# Substitutions in a nanobody against a Nocardiaceae oxidoreductase

The target was a pyridine nucleotide-disulfide oxidoreductase from Nocardiaceae, possibly a single domain of it.

Target sequence: MTVTTDHLRALLGSGPHSELVAVGGEIEIYVPDEEGFGLEGISLVTREQLAERLPSSPDNPDEGELRIAAESLSEMIAELGG

Starting nanobody, numbered sequentially: EVQLVESGGGLVQAGESLRLSCAASGSLFGVLYMGWYRQPPGKQREGVAAIRSTGRLQYAESVKGRFAISKANAKNTVYLQMNSLRPEDTAVYYCKVRTAAVSYWGQGTQVTVSS

Predicted structure:
């Protein structure tokens, strides 16, 4: 499974406590507000952590920065056995 | 702009079934999940079932094996099949669509299960 820039853009647009998670062989976004279901799977990065990695503002993220972050997260998943 | 319309609620006896429908009008982008929530009399709203954009299904423990969530081929309609209904399933049932930015909620449909 691979983290894409679309995943990261969606995460940045989600609520402040949202997380990117790996669950069931897929990448999903967990939004804790009114989900009604607990977090499932393994947290890969929180929205806050992603925003801290980006030199540009999370409101207007740079595509090159997102591509680097997506590649780094995808390598982390591959090392875990994905 | 986006509106969710629920239908299919009503009064039934314990052990019977109902099927709820939720049709979304308007354009949806970036949907993370669609699902059903319920608010029993005098209690807080709780999650019942959801279908993630990945296709993964989630259910509250109290409804597993009895309720089934599904989507129509057009992807703008979600259903909740409720089998083996019990009095404790009595609630107003709400359809929800969560996008990255916002949640959309339906108006609610009453489900009443008499013993």
């Amino acid at each position: 499974m691979t983290v894409t820039t679309d995943h990261l853009r969606a995460l940045l647009g989600s609520g402040p406590h949202s997380e990117l998670v790996a669950v069931g062989g897929e990448i999903e976004i967990y939004v804790p507000d009114e989900e009604g279901f607990g977090l499932e799977g393994i947290s890969l990065v929180t929205r806050e952590q992603l925003a801290e990695r980006l030199p540009s503002s999370p409101d207007n993220p740079d595509e090159g920065e997102l591509r680097i972050a997506a590649e780094s997260l995808s390598e982390m998943i591959a090392e875990l056995g994905g | 702009e986006v509106q969710l319309v629920e239908s299919g609620g009503g009064l039934v006896q314990a052990g019977e079934s109902l099927r709820l429908s939720c049709a979304a009008s308007g354009s949806l982008f970036g949907v993370l999940y669609m699902g059903w929530y319920r608010q029993p009399p005098g209690k807080q709203r709780e999650g019942v079932a959801a279908i993630r954009s990945t296709g993964r299904l989630q259910y509250a423990e109290s409804v597993k094996g009895r309720f089934a969530i599904s989507k129509a081929n057009a992807k703008n309609t979600v259903y909740l099949q409720m089998n083996s209904l019990r009095p404790e399933d009595t609630a107003v049932y709400y359809c929800k669509v969560r996008t990255a930015a916002v949640s959309y909620w339906g108006q609610g449909t009453q489900v009443t299960v008499s013993s």

All the structures and effects on binding described here came from computational prediction, and none was measured in a laboratory.

## Step 1: Ser53 to Ala

Were the binder to take Ala in place of Ser53, the prediction ran, it would bind less well. This CDR2 position made no lasting contact with the target as either residue, so the contacts did not explain the loss. The serine hydroxyl may have helped to shape the loop. Ser53 stayed.

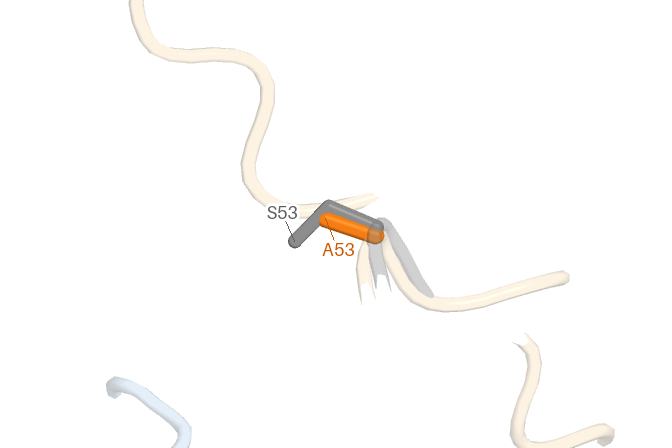
Binder Ser53 to Ala, with the old side chain in gray and the new in orange; target residues, blue in close-ups, are too distant to appear here. These views use one predicted model apiece and draw its polar contacts as dashes; a bond that most other predictions lack is treated as absent in the text.

## Step 2: Ala100 to Thr

Predicted binding after the change from Ala100 to Thr was about the same. In CDR3, the alanine rested against the target's helical Ala10, and threonine did likewise. Its extra methyl and hydroxyl apparently fitted but found nothing useful to do in this setting, and the substitution was not carried forward.

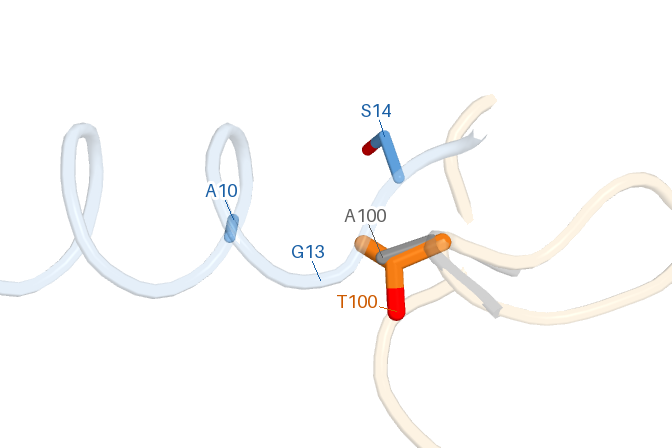
Binder Ala100 to Thr, beside target Ala10, Gly13 and Ser14.

## Step 3: Arg56 to Lys

The computed consequence of Arg56 to Lys was greatly weakened binding. This CDR2 arginine lay against target Val23 and formed salt bridges to target Glu28 and Glu40. With lysine, the binder could no longer be placed reliably. Since the positive charge was preserved, the site probably depended on arginine's reach and its broad guanidinium group, which can span neighboring carboxylates. Arg56 was retained.

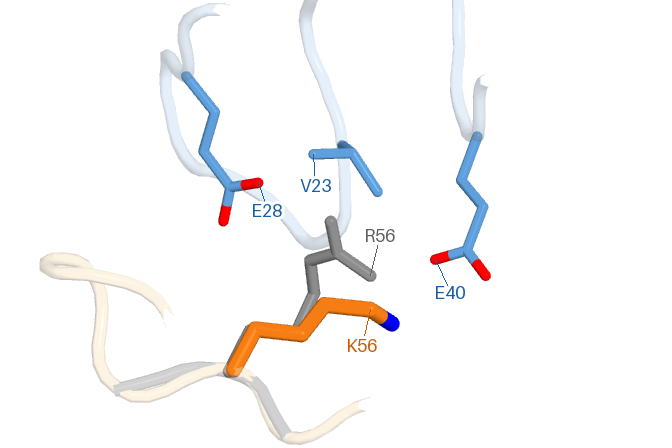
Binder Arg56 to Lys, laid onto the parent's pose, with target Val23, Glu28 and Glu40.

## Step 4: Ala100 to Phe

In silico, the affinity of the Ala100 to Phe variant declined relative to the parent sequence. Phenylalanine kept the contact with target Ala10, and its backbone added a hydrogen bond to target Ser14, so the contacts gave no reason for a decline. The ring may have been awkward to accommodate beside the target helix. The parent sequence stood.

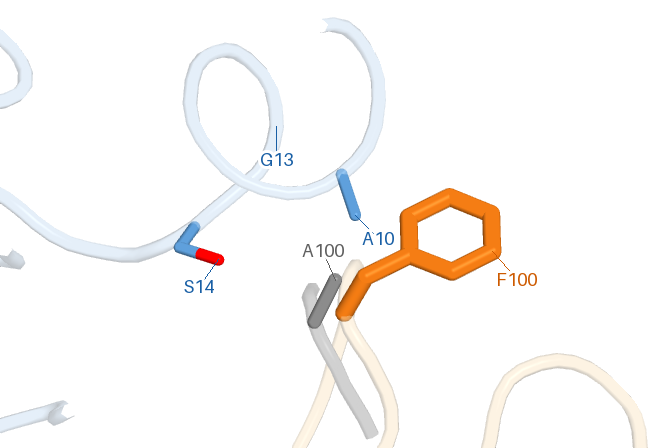
Binder Ala100 to Phe, beside target Ala10, Gly13 and Ser14.

## Step 5: Thr54 to Asp

Modelled affinity following Thr54 to Asp turned out far lower. Thr54, in CDR2, sat against Glu26 and Glu28 on a target strand and hydrogen-bonded to the latter. The aspartate variant had no dependable binding mode. A carboxylate placed beside those glutamates would most likely be repelled, and it could not donate a hydrogen bond as the hydroxyl could. The substitution was dropped.

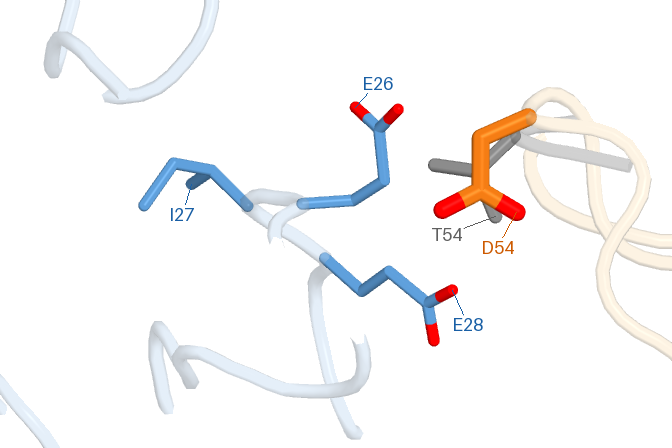
Binder Thr54 to Asp, laid onto the parent's pose, with target Glu26, Ile27 and Glu28.

## Step 6: Arg56 to Tyr

The predicted verdict on Arg56 to Tyr was sharply reduced binding. Where arginine had linked target Glu28 and Glu40, tyrosine left the arrangement of the complex uncertain. Its ring might in principle cover target Val23, but a neutral phenol cannot form salt bridges. Together with the lysine result, this suggested that both charge and shape mattered. Arg56 stayed.

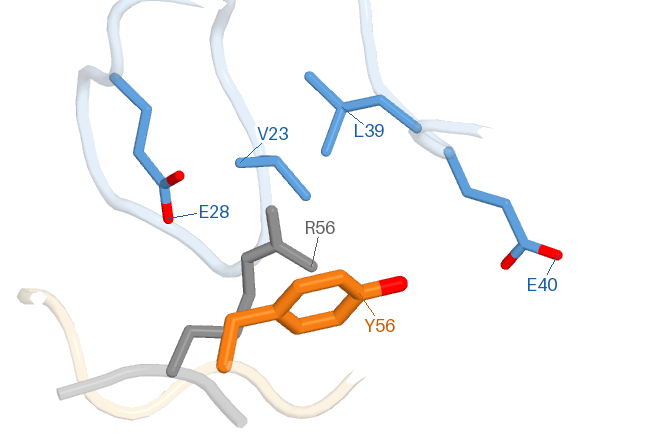
Binder Arg56 to Tyr, among target Val23, Glu28, Leu39 and Glu40.

## Step 7: Thr54 to Ser

Changing Thr54 to Ser would, by the prediction, cost the binder affinity. Serine still touched target Glu26 and Glu28 and kept the hydrogen bond to Glu28, so no lost partner accounted for the result. Threonine's extra methyl group may have given a snugger fit or held the hydroxyl in position. Threonine was kept.

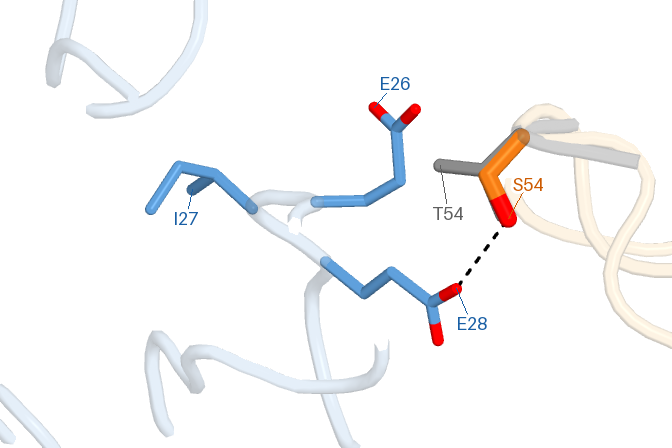
Binder Thr54 to Ser, against target Glu26, Ile27 and Glu28.

## Step 8: Arg98 to Glu

Predicted binding after Arg98 to Glu was improved, and the variant became the parent sequence. The CDR3 arginine had only grazed target Gly15 and Val31, whereas glutamate settled against Val31.

The surrounding interface also shifted. Binder Tyr33 and Tyr37 gained hydrogen bonds to target Asp33, and Tyr37 came to lie against it. In exchange, Tyr33 lost its contact with target Glu35, and Tyr37 its hydrogen bonds to the backbone of target Glu34 and Glu35. Charge complementarity would hardly recommend a glutamate near so acidic a loop. The benefit plausibly came from the reseating of that loop, whether through removal of the long arginine or through the glutamate's own packing.

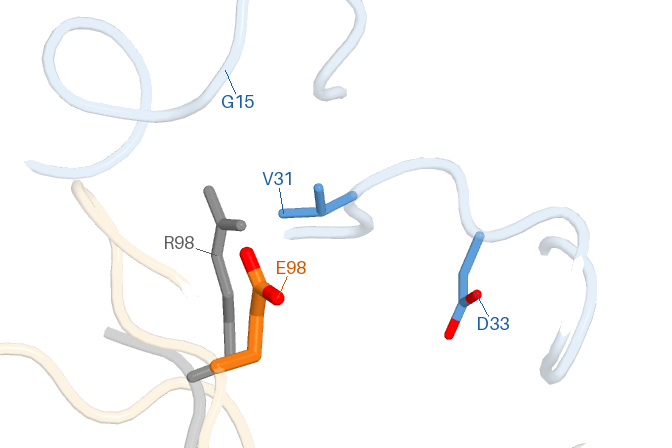
Binder Arg98 to Glu, with target Gly15, Val31 and Asp33.

## Step 9: Thr54 to His

The modelled consequence of Thr54 to His was weaker binding than that of the new parent sequence. Histidine preserved the contacts with target Glu26 and Glu28, including the hydrogen bond to Glu28. Elsewhere, however, binder Tyr33 lost its hydrogen bond to target Asp33. The larger ring may have nudged the binder enough to disturb that contact, and it was not adopted.

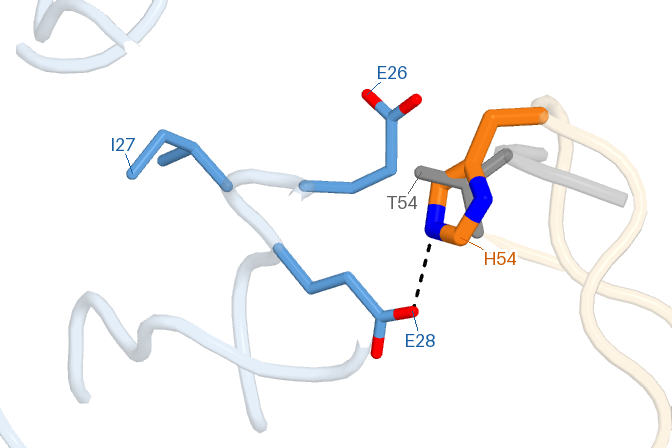
Binder Thr54 to His, against target Glu26, Ile27 and Glu28.

## Step 10: Arg56 to Tyr, with Glu98 present

In silico, affinity with Arg56 to Tyr fell far below that of the parent sequence. Arginine had still been lying on target Val23 and pairing with target Glu28 and Glu40, and tyrosine again gave no trustworthy placement. The rearrangement around target Asp33 had apparently made those salt bridges no more dispensable. Arg56 remained.

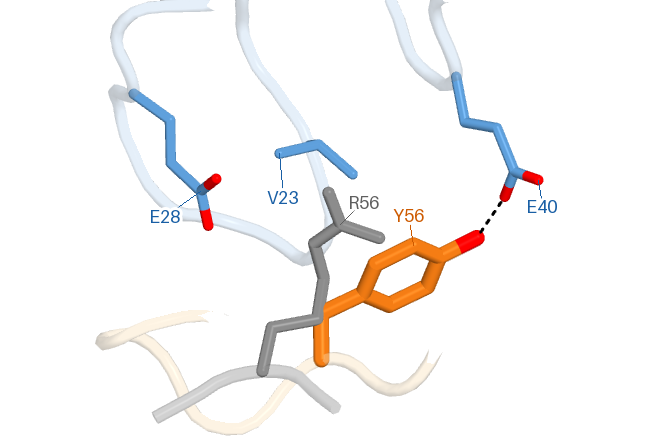
Binder Arg56 to Tyr, near target Val23, Glu28 and Glu40.

## Step 11: Thr54 to Gly

Computed affinity following Thr54 to Gly came out much lower. Glycine had no persistent contact with the target, giving up both the packing against target Glu26 and Glu28 and the hydrogen bond. Binder Glu98 also came away from target Val31. Serine had cost less, which pointed to a real contribution from the hydroxyl, although glycine may also have loosened the loop. The variant was discarded.

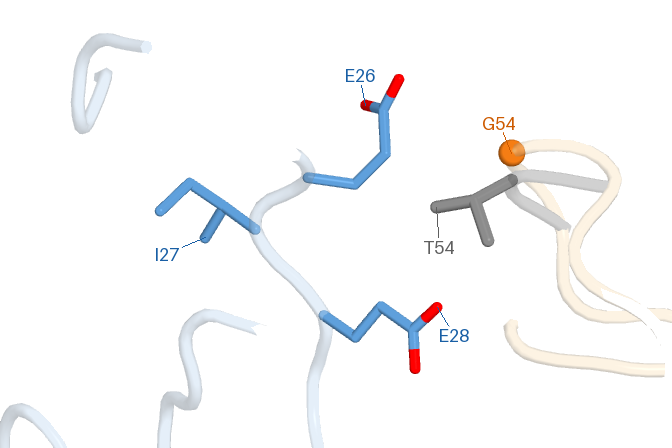
Binder Thr54 to Gly, with target Glu26, Ile27 and Glu28.

## Step 12: Leu32 to Glu

The verdict on Leu32 to Glu was a large drop in predicted binding. This CDR1 leucine made a hydrophobic contact with Ile29 on the target strand, and with glutamate no convincing complex emerged. Burying a charge against isoleucine would probably be costly, and the target's overall acidity may have added to the penalty. Leu32 was kept.

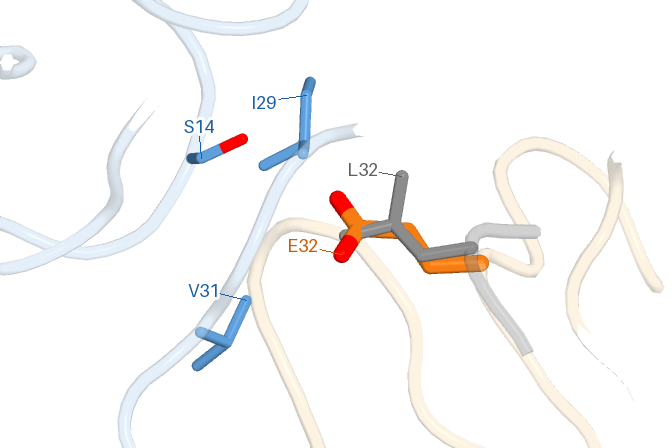
Binder Leu32 to Glu, near target Ser14, Ile29 and Val31.

## Step 13: Thr54 to Pro

A binder taking on Thr54 to Pro was expected to bind far more weakly. Threonine's hold on target Glu26 and Glu28 gave way to a complex too uncertain to interpret. Proline has no hydroxyl or backbone amide hydrogen to donate, and it restricts the backbone, so it could have both removed the hydrogen bond and distorted CDR2. The parent sequence was unchanged.

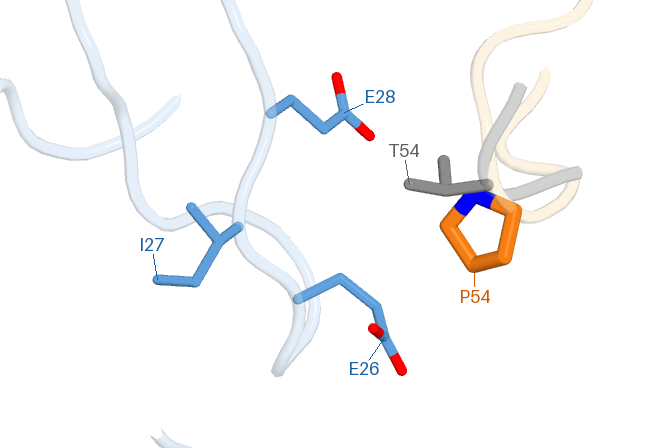
Binder Thr54 to Pro, with target Glu26, Ile27 and Glu28.

## Step 14: Leu32 to Ser

Modelled binding after Leu32 to Ser was severely reduced. Without the leucine lying against target Ile29, the binder again lacked a well-defined position. Serine is uncharged, so repulsion could not be the whole story at this site. The simplest reading of both the serine and glutamate variants was that a sizeable nonpolar side chain was needed. Leu32 stayed.

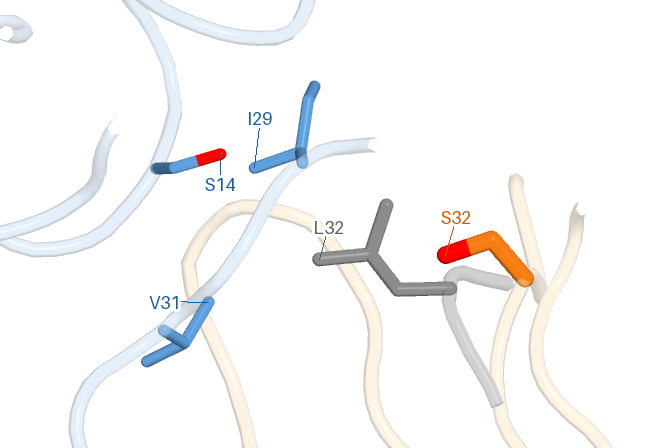
Binder Leu32 to Ser, laid onto the parent's pose, with target Ser14, Ile29 and Val31.

## Step 15: Ala100 to Thr, with Glu98 present

The predicted consequence of Ala100 to Thr was strengthened binding, and Thr100 joined Glu98 in the parent sequence. Before the substitution, Ala100 made a main-chain hydrogen bond with the backbone of target Ser14. Threonine exchanged this for glancing contacts with target Ala10, Gly13, Ser14 and Gly15, which did not readily explain a gain. The same substitution had been neutral alongside Arg98, so Glu98 may have positioned CDR3 where a slightly larger side chain could help.

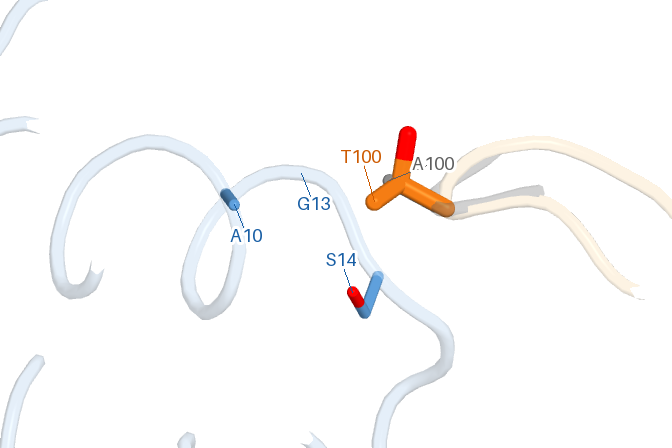
Binder Ala100 to Thr, near target Ala10, Gly13 and Ser14.

## Step 16: Gln58 to Met

In silico, the affinity of the Gln58 to Met variant declined steeply from that of the new parent sequence. Both side chains at this CDR2 position leaned on target Phe37, leaving the loss unexplained by the contacts. Methionine usually suits an aromatic neighbor, but the glutamine amide may have been a better match for polar surroundings that included target Glu40. Gln58 was retained.

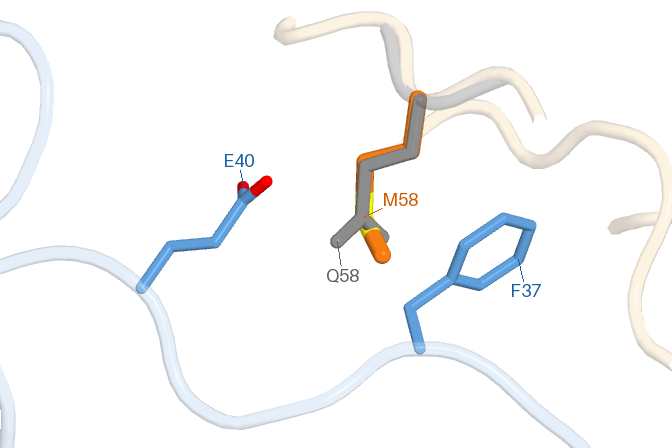
Binder Gln58 to Met, with target Phe37 and Glu40.

## Step 17: Tyr59 to Arg

Computed affinity following Tyr59 to Arg turned out essentially unchanged. Either residue at this CDR2 position merely brushed target Phe37, and arginine gained no salt bridge. An added positive charge seemed to offer little without a partner, even against an acidic target. The substitution was not carried forward.

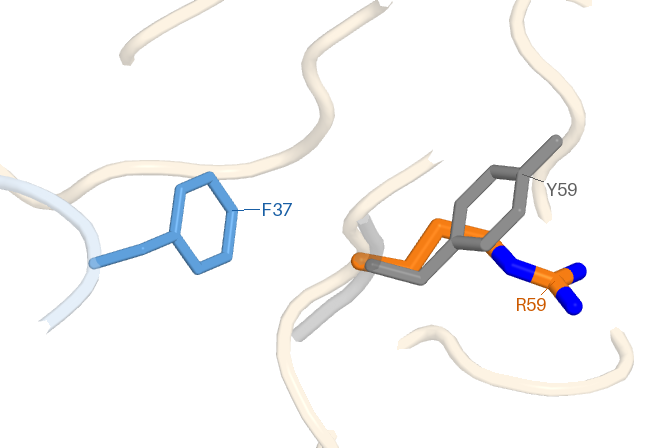
Binder Tyr59 to Arg, near target Phe37.

## Step 18: Arg52 to Lys

The modelled verdict on Arg52 to Lys was greatly reduced binding. This CDR2 arginine lay along target Glu28, formed a salt bridge with it and hydrogen-bonded to the backbone of target Ile29. Lysine kept only the packing, and a new hydrogen bond from binder Gln58 to target Glu40 did not compensate. The guanidinium could probably engage side chain and backbone together in a way that lysine's amine could not. Arg52 stayed.

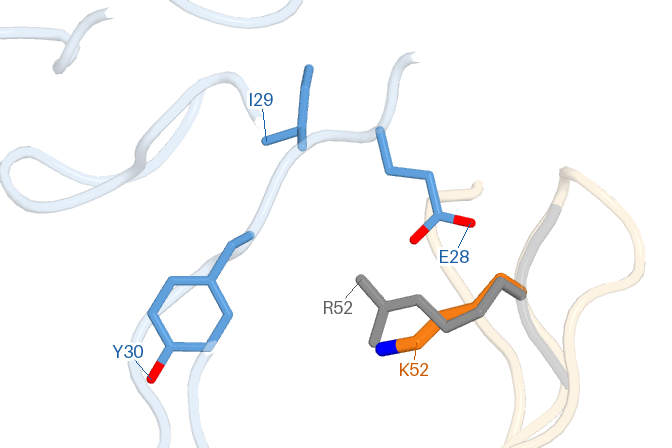
Binder Arg52 to Lys, with target Glu28, Ile29 and Tyr30.

## The design carrying Arg98 to Glu and Ala100 to Thr

The best design overall carried these two CDR3 substitutions. It was predicted to bind far better than the starting nanobody, with a confidently modelled interface.

Final sequence: EVQLVESGGGLVQAGESLRLSCAASGSLFGVLYMGWYRQPPGKQREGVAAIRSTGRLQYAESVKGRFAISKANAKNTVYLQMNSLRPEDTAVYYCKVETTAVSYWGQGTQVTVSS

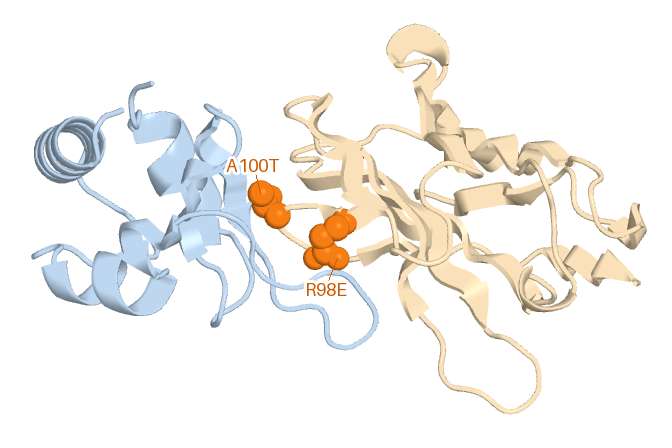
The whole final complex, with the target in pale blue, the binder in pale orange and its substituted Glu98 and Thr100 side chains as orange spheres.

## What this target wanted from a binder

The predictions favored a CDR2 closely matched to target Glu28 and its acidic neighbors. That meant arginine at binder positions 52 and 56, where lysine was no substitute, and threonine at 54, where a small, branched hydrogen-bond donor outdid every alternative tried. They also favored nonpolar Leu32 against target Ile29 and Gln58 against target Phe37, which binder Ala50 touched as well.

The target loop from Asp33 to Gly36 was held by binder Tyr33, Tyr37, Arg45, Gly47 and Lys96 through hydrogen bonds, salt bridges and packing, although none of these positions was varied. The predicted gains came in CDR3, from Glu98 against target Val31 and from Thr100, which helped only once Glu98 was present.

The predictions argued against polar residues at binder position 32, Ala at 53, Tyr at 56, Met at 58 and a bulky Phe at 100, and strongly against Asp, Gly or Pro at 54. Acidic as the target was, they favored positive charge where it had a well-placed partner and gave no reason to add it elsewhere.